Substitutions in a nanobody modelled against a RepL domain-containing protein

The target is the plasmid replication protein RepL domain-containing protein from Candidatus Diapherotrites.

Target sequence: MSELPESSLIRKTFTIRTMDLPPNVKLTRRSMLRWFALAFGLISEKESRTTVLDVLDALFYLNLSKNSNPTVSEIQSYIKKKHSKNISEKLLHYHLNRMKETDLLIRKNQMYLFNPAPLAERDDLKASFNHYITKNISSTLTHLEEVFFELASSYKK

Starting nanobody, numbered sequentially along the chain: QWQLVESGGGLVQAGGSLRLSCTASGFTVSDNVVGWYRQTAGNEREWVAWINSEGETGYADSVKGRFTISRDNAKNTVYLQMNSLKPEDTAVYYCAAQKWDESTGRFSIYWGQGTPVTVSS

The predicted pose of the binder on its target:
């Protein structure tokens, strides 16, 4: 099947929305979770279901507040107890796999944990986010600008 | 039992080159994040370079373009080629590996013994 030759150069795909961050977003965990999920493309602006927010809450709480590496079953139990929802394994795996695609989340021995940056501690999530997300996006934006300028130059003759 | 054995350190003049080696036993370097830290007297260790299981590499800004990390999977060895050395590169260089500890459920950094490098002006 034909496809663009440069498609083999794709390393990772991110969905990022540009969004304002007014101070009132930071007043509660829930508003920060909504803002984060929208900005990072984990939920669409048209989506009425908020199950991904409950999965994110479980991951943050169990990893950081309880210092544990939850299994799928433990995440399901947390969501049932905290949010009164029975999430299916299929839907939970869907959300977890999308998080794993960012490299911020990994699965090890059937447990889920935030992925530490190379040679960094597990709870240094600023280093993790910088390594897996910020550096990749920044590098890509630099390359995009470079190619845009080269294209523009090529048309000036 | 994980072991990291460094070699290749020594005295070199500014502008010179050294190649550090780190031979691992008890694990496979190509399955893990392995790299180098360095430490000057009275300071915390600072990372220098790493290589991961996919062969991706990372460098501290202070060494980019001068240092190259690589590995030889047949020898289970990671190398740090240090070119254009400066007096400020003087430090004890530590091989490091990111170890998953089943008993604690955490990643931790496993360290070699260190190999001193002195760059004279």
């Amino acid at each position: 099947m034909s496809e663009l030759p440069e498609s083999s150069l794709i390393r990772k795909t991110f969905t990022i929305r540009t969004m304002d961050l007014p101070p009132n977003v930071k007043l509660t965990r829930r508003s920060m979770l909504r803002w984060f999920a929208l900005a990072f493309g984990l939920i669409s602006e048209k989506e009425s279901r908020t199950t991904v927010l409950d999965v994110l809450d479980a991951l943050f709480y169990l990893n950081l507040s309880k210092n544990s590496n939850p299994t799928v079953s433990e995440i399901q139990s947390y969501i049932k107890k905290k949010h009164s929802k029975n999430i299916s394994e299929k839907l939970l795996h869907y959300h977890l796999n999308r998080m794993k695609e960012t490299d911020l989340l990994i699965r090890k021995n059937q447990m889920y944990l935030f992925n530490p940056a190379p040679l960094a501690e597990r709870d240094d999530l600023k280093a993790s986010f910088n390594h897996y997300i910020t550096k990749n996006i920044s590098s890509t934006l630099t390359h995009l600008e470079e190619v845009f300028f080269e294209l523009a130059s090529s048309y000036k003759k | 039992q994980w072991q990291l054995v460094e070699s290749g350190g020594g005295l070199v003049q500014a502008g010179g080159s050294l190649r550090l080696s780190c031979t691992a036993s008890g694990f496979t370097v190509s399955d893990n994040v392995v790299g180098w830290y360095r430490q000057t007297a009275g300071n915390e260790r600072e990372w220098v370079a790493w290589i991961n299981s996919e062969g991706e590499t990372g460098y501290a800004d202070s060494v980019k373009g001068r240092f190259t990390i690589s590995r030889d999977n047949a020898k289970n060895t990671v190398y740090l080629q240090m070119n254009s050395l400066k007096p400020e590169d003087t430090a004890v260089y530590y091989c490091a590996a990111q170890k998953w500890d089943e008993s604690t459920g955490r990643f931790s950094i496993y360290w070699g013994q260190g190999t001193p490098v002195t760059v004279s002006s």

All structures and effects described here come from computation, and none from experiment.

1. The V33T/Q98E mutant is predicted to bind far less tightly than the starting design, which remains the template. Binder V33, in CDR1, and Q98, in CDR3, both rest against target P118 and L119, and Q98 hydrogen-bonds to the target backbone at A117, L119 and A120. The mutant has no reliable placement. Losing the amide donor and adding charge and polarity beside nonpolar residues may both contribute.

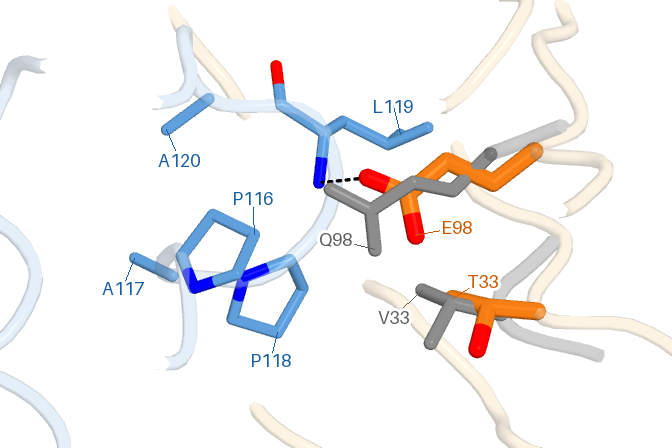
Q98E and V33T beside target P116 to A120, with old side chains gray, new ones orange and target residues blue. In every panel, a dashed line is a polar contact in that particular model; a bond that most other predictions lack is treated as absent in the text.

2. For A96G/E102Q, both in CDR3, the predicted direction of binding is downward. In the template, A96 touches target L119 and E102 hydrogen-bonds to target N109. Glycine removes a methyl group and glutamine a charge, but the modelled complex is too uncertain to show which matters.

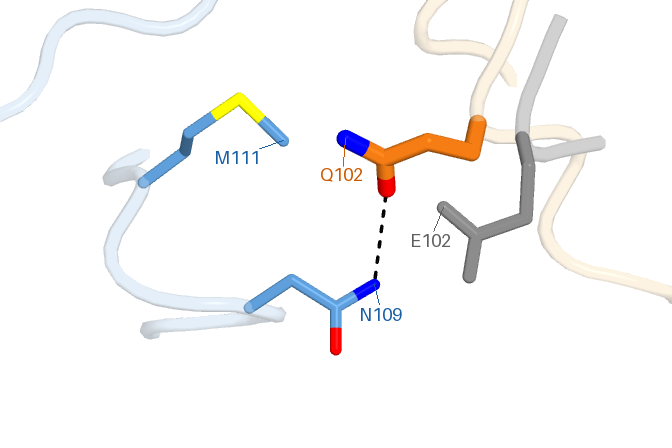
E102Q beside target N109 and M111.

3. With Q98Y/E102Q/F107I in place, the binder is expected to bind much worse, and no dependable binding mode emerges. Tyrosine replaces the Q98 amide that engages the target backbone, while isoleucine removes the CDR3 ring lying against target I106, K108, L113 and P116. Either could spoil the fit, as could the change at E102.

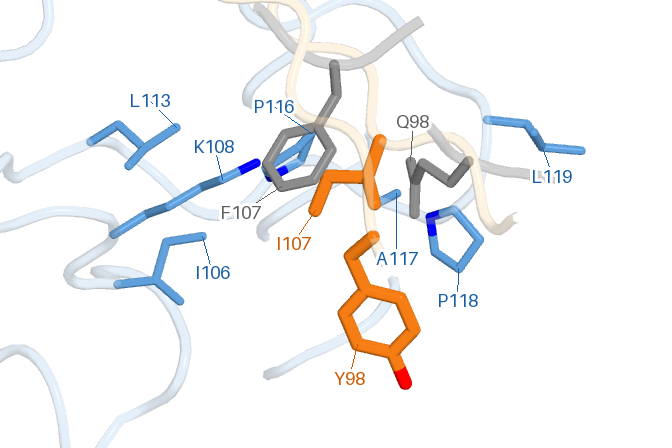
F107I and Q98Y with target I106, K108, L113 and P116 to L119.

4. The R106N/F107Y/S108Y change in CDR3 seems to help predicted binding, and this mutant becomes the template. Binder R106 holds a positive charge close to target R122, whereas N106 keeps the packing and adds a hydrogen bond there. Y107 retains target L113 and P116 but no longer packs against I106 or K108, and binder position 108 makes no persistent contact in either form. Elsewhere, binder I109 gains target A120, and binder E56 loses its salt bridge to target R11. Relief of charge repulsion is a plausible explanation, although no mutant isolates it.

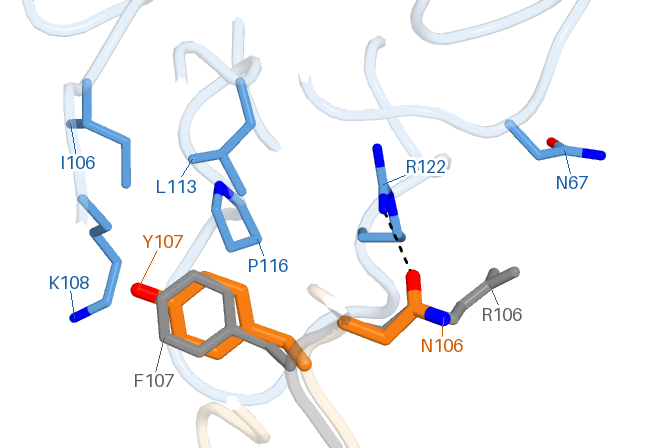
F107Y and R106N with target I106, K108, L113, P116 and R122.

5. Evaluation of A96K/W100D/E102S predicts a large loss of binding, with no credible docked arrangement. In the template, A96 only grazes target L119, W100 in CDR3 covers target K108, M111 and L113, and E102 bonds to target N109. A long, charged lysine probably suits the target leucine poorly, and aspartate offers little of the indole's surface.

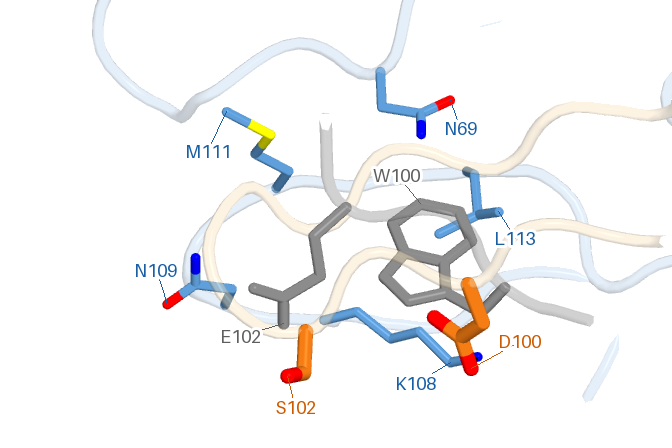
W100D and E102S with target K108, N109, M111 and L113.

6. Against the template, A97S/E102N/Y107F ranks lower for predicted binding. Binder S97 skims target L119 as alanine does, N102 keeps the bond to target N109, and F107 recovers packing with target I106 and K108. These contacts do not explain the decline. The cost may lie elsewhere: binder Q98 loses its bond to target A117 and its contact with P118, and binder N106 stops packing against target R122.

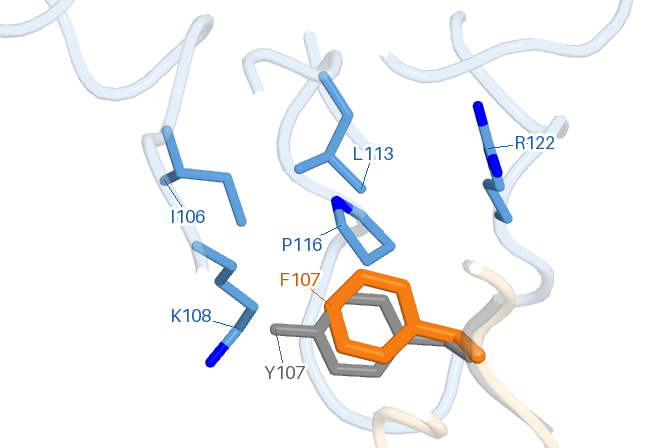
Y107F with target I106, K108, L113 and P116.

7. The modelled complex with Q98R/G105I/N106G is much weaker than that with the template, and its geometry is unresolved. All three original residues form hydrogen bonds: Q98 to the target loop backbone, G105 through its own backbone to target N69 and R122, and N106 to target R122. Arginine may be too long for its site, and relocating a glycine could reshape CDR3.

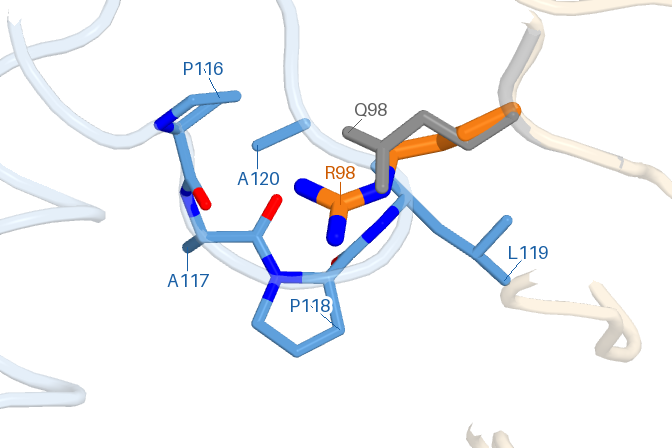
Q98R, laid onto the template's pose, beside target P116 to A120.

8. For G35I/W50Y/N106Y, computed binding moves sharply downward, without a trustworthy pose. Binder G35, in CDR1, lies just within reach of target L119, and W50, in CDR2, contacts target P118, L119 and the helix residue H131. Isoleucine may crowd the target leucine, while Y50 offers a smaller ring and Y106 gives up the amide that bonds to target R122.

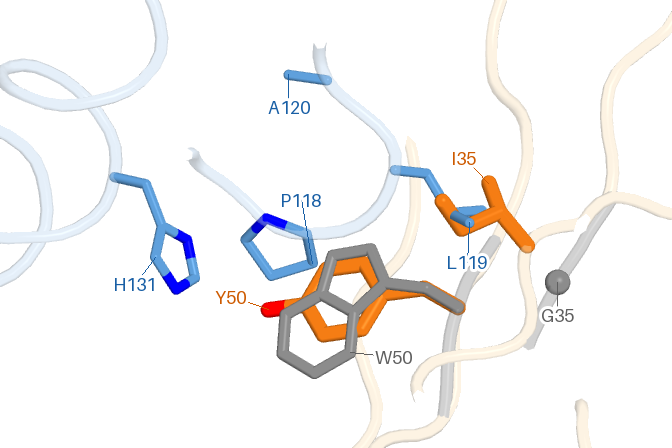
W50Y and G35I, laid onto the template's pose, with target P118, L119 and H131.

9. With W100E/I109L in place, the binder plausibly binds better in the model, and both substitutions enter the template. E100 trades packing against target M111 and L113 for a salt bridge with target K108. L109, in CDR3, keeps target L119 and A120 and adds packing and a backbone hydrogen bond with E121. Binder T104 and N106 gain bonds to target N69, while E102 and G105 lose their bonds to the target. The gain could reflect charge pairing, the leucine's different branching, or both.

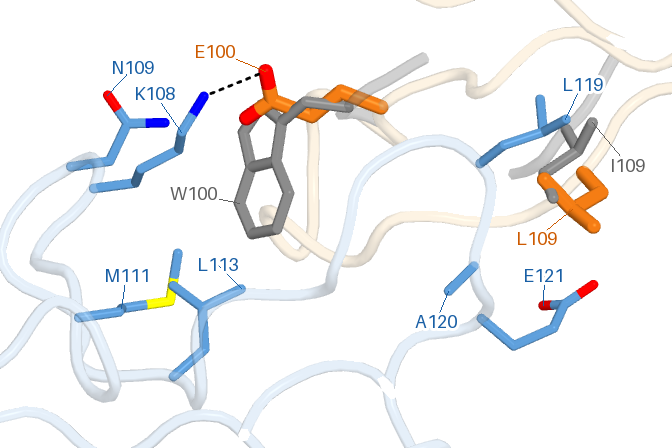
I109L and W100E with target K108, M111, L113 and L119 to E121.

10. The K99L/E100W/T104I change in CDR3 appears to help computed binding and is carried forward. W100 gives up the salt bridge and again spans target K108, M111 and L113. I104 lacks the backbone bond that T104 makes to target N69, but binder G105 regains one, and binder Y107 loses a bond to target K108. Position 99 has no lasting target contact before or after. Because the substitutions arrive together, they do not establish that tryptophan outperforms glutamate.

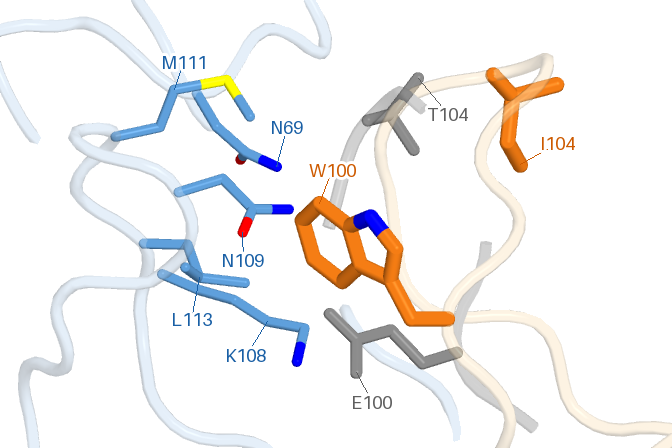
E100W and T104I with target N69, K108, M111 and L113.

11. Binding is evaluated for G35I/Y107V/L109W, which is predicted to hurt it severely and yields no well-defined complex. Valine removes the ring resting on target L113 and P116. Both I35 and W109 add bulk near target L119, so overcrowding is a reasonable inference.

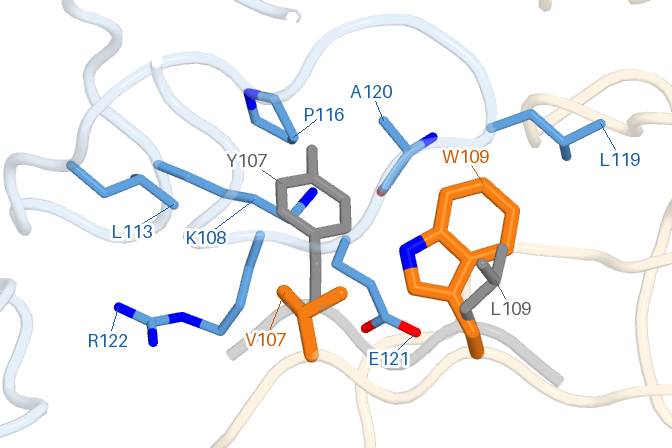
L109W and Y107V, laid onto the template's pose, with target L113, P116, L119 and E121.

12. Compared with the template, V33I/W100Q/Y107W ranks far lower for modelled binding. I33 keeps target P118 and L119, and W107 adds target I106 and K108. However, Q100 retains only target K108, and binder W50 loses target H131. The wider reach of W107 apparently fails to offset the aromatic packing lost elsewhere.

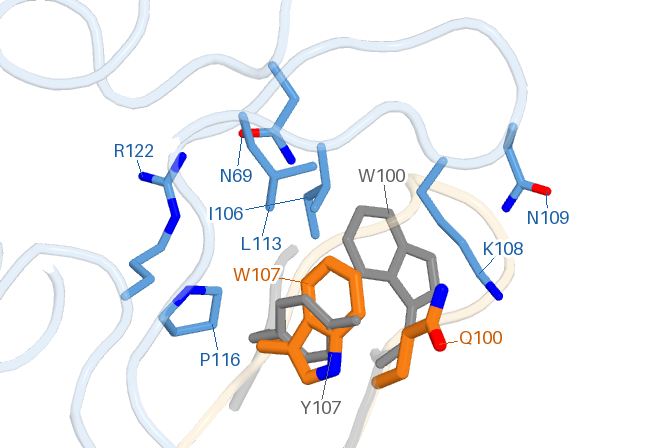
Y107W and W100Q with target I106, K108, L113 and P116.

13. The V33I/G105D/N106F mutant is expected to bind less tightly than the template. I33 preserves its contacts, and D105 keeps its backbone bond while reaching target M111. F106 adds packing with target L113 and P116 but forfeits the bond to target N69. Binder Q98 exchanges its bonds to target A117 and A120 for one to L119, and binder W100 loses target M111. The disturbed hydrogen bonding may outweigh the new packing.

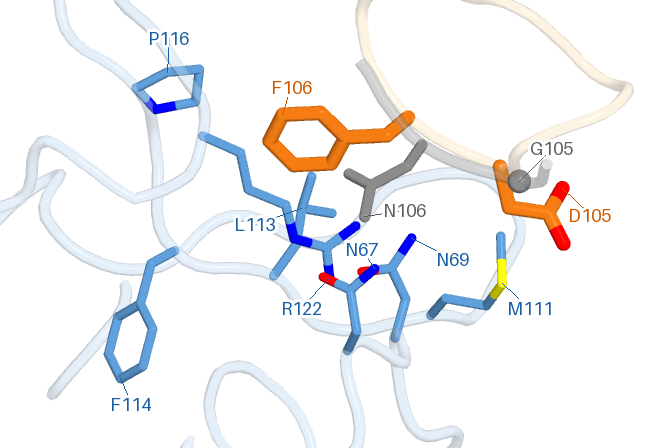
N106F and G105D with target N69, M111, L113, P116 and R122.

14. For W100S/G105L/Y107I, predicted binding shifts downward. S100 makes no sustained target contact, although L105 now reaches target K108 and L113 and I107 keeps target L113 and P116. Binder I104 gains a backbone bond to target N69, while N106 loses its hold on target N69 and R122. Leucine seems to replace the missing indole only in part.

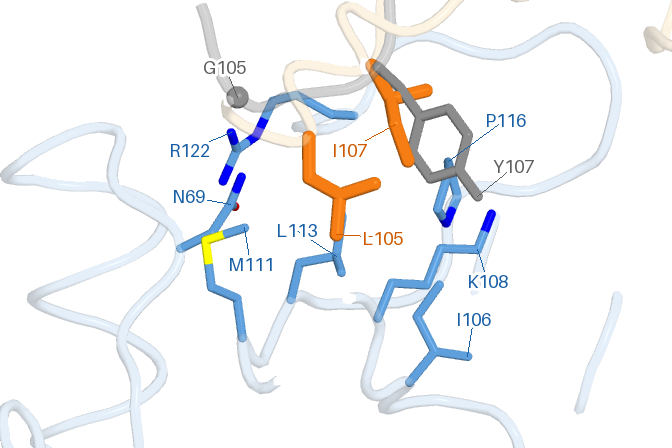
Y107I and G105L with target N69, K108, L113 and P116.

15. With Q98L/L109K in place, the binder is predicted to bind far worse and cannot be positioned with confidence. Leucine cannot reproduce the side-chain bonds from Q98 to the backbone of target A117 and A120. Lysine might pair with target E121, but it also brings charge next to the nonpolar target L119.

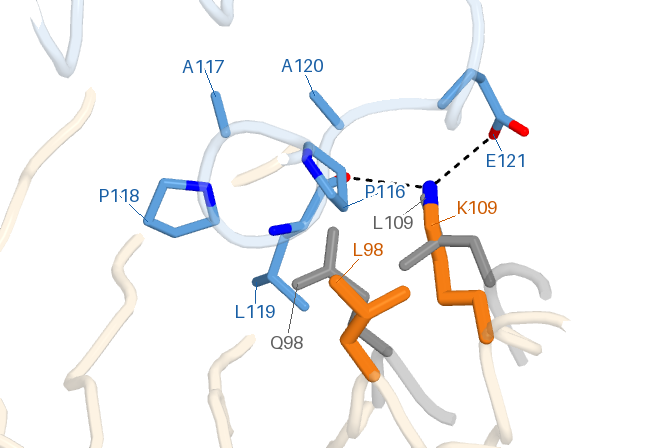
Q98L and L109K with target P116 to E121.

The best design is mutant 10, which differs from the start by K99L/T104I/R106N/F107Y/S108Y/I109L. Its predicted binding is far better than that of the start, and its interface is modelled with moderate confidence.

Final sequence: QWQLVESGGGLVQAGGSLRLSCTASGFTVSDNVVGWYRQTAGNEREWVAWINSEGETGYADSVKGRFTISRDNAKNTVYLQMNSLKPEDTAVYYCAAQLWDESIGNYYLYWGQGTPVTVSS

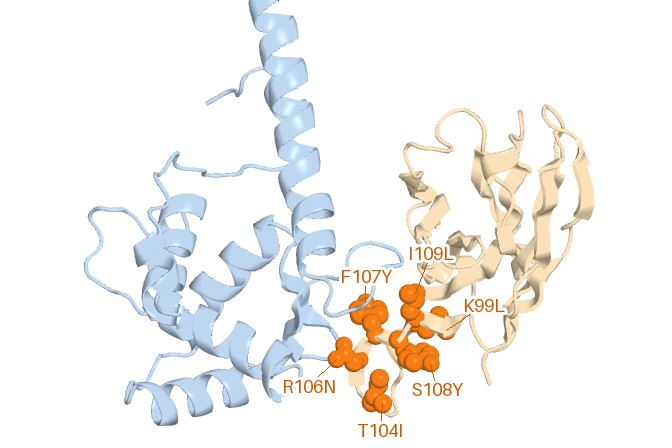
The final complex, with the target pale blue, the binder pale orange and side chains that differ from the start as orange spheres.

The predictions favor a binder that encloses target P118 and L119 with nonpolar and aromatic side chains: V33, framework Y37, W50, A96 and L109. Binder Y37 and Q98 also hydrogen-bond to that loop's backbone. Along the target strands, the favored arrangement places W100 over target K108, M111 and L113, and Y107 against target L113 and P116. Binder E100 paired with target K108 is a possible alternative. Near target N69 and R122, the preference is for G105 and a neutral, hydrogen-bonding N106.

Since every mutant combines substitutions, these positional preferences remain inferences. The predictions argue against replacing binder Q98, adding bulk at G35, bringing charge near target L119 or setting a positive side chain beside target R122. They also disfavor extra packing gained at the expense of existing hydrogen bonds and aromatic contacts.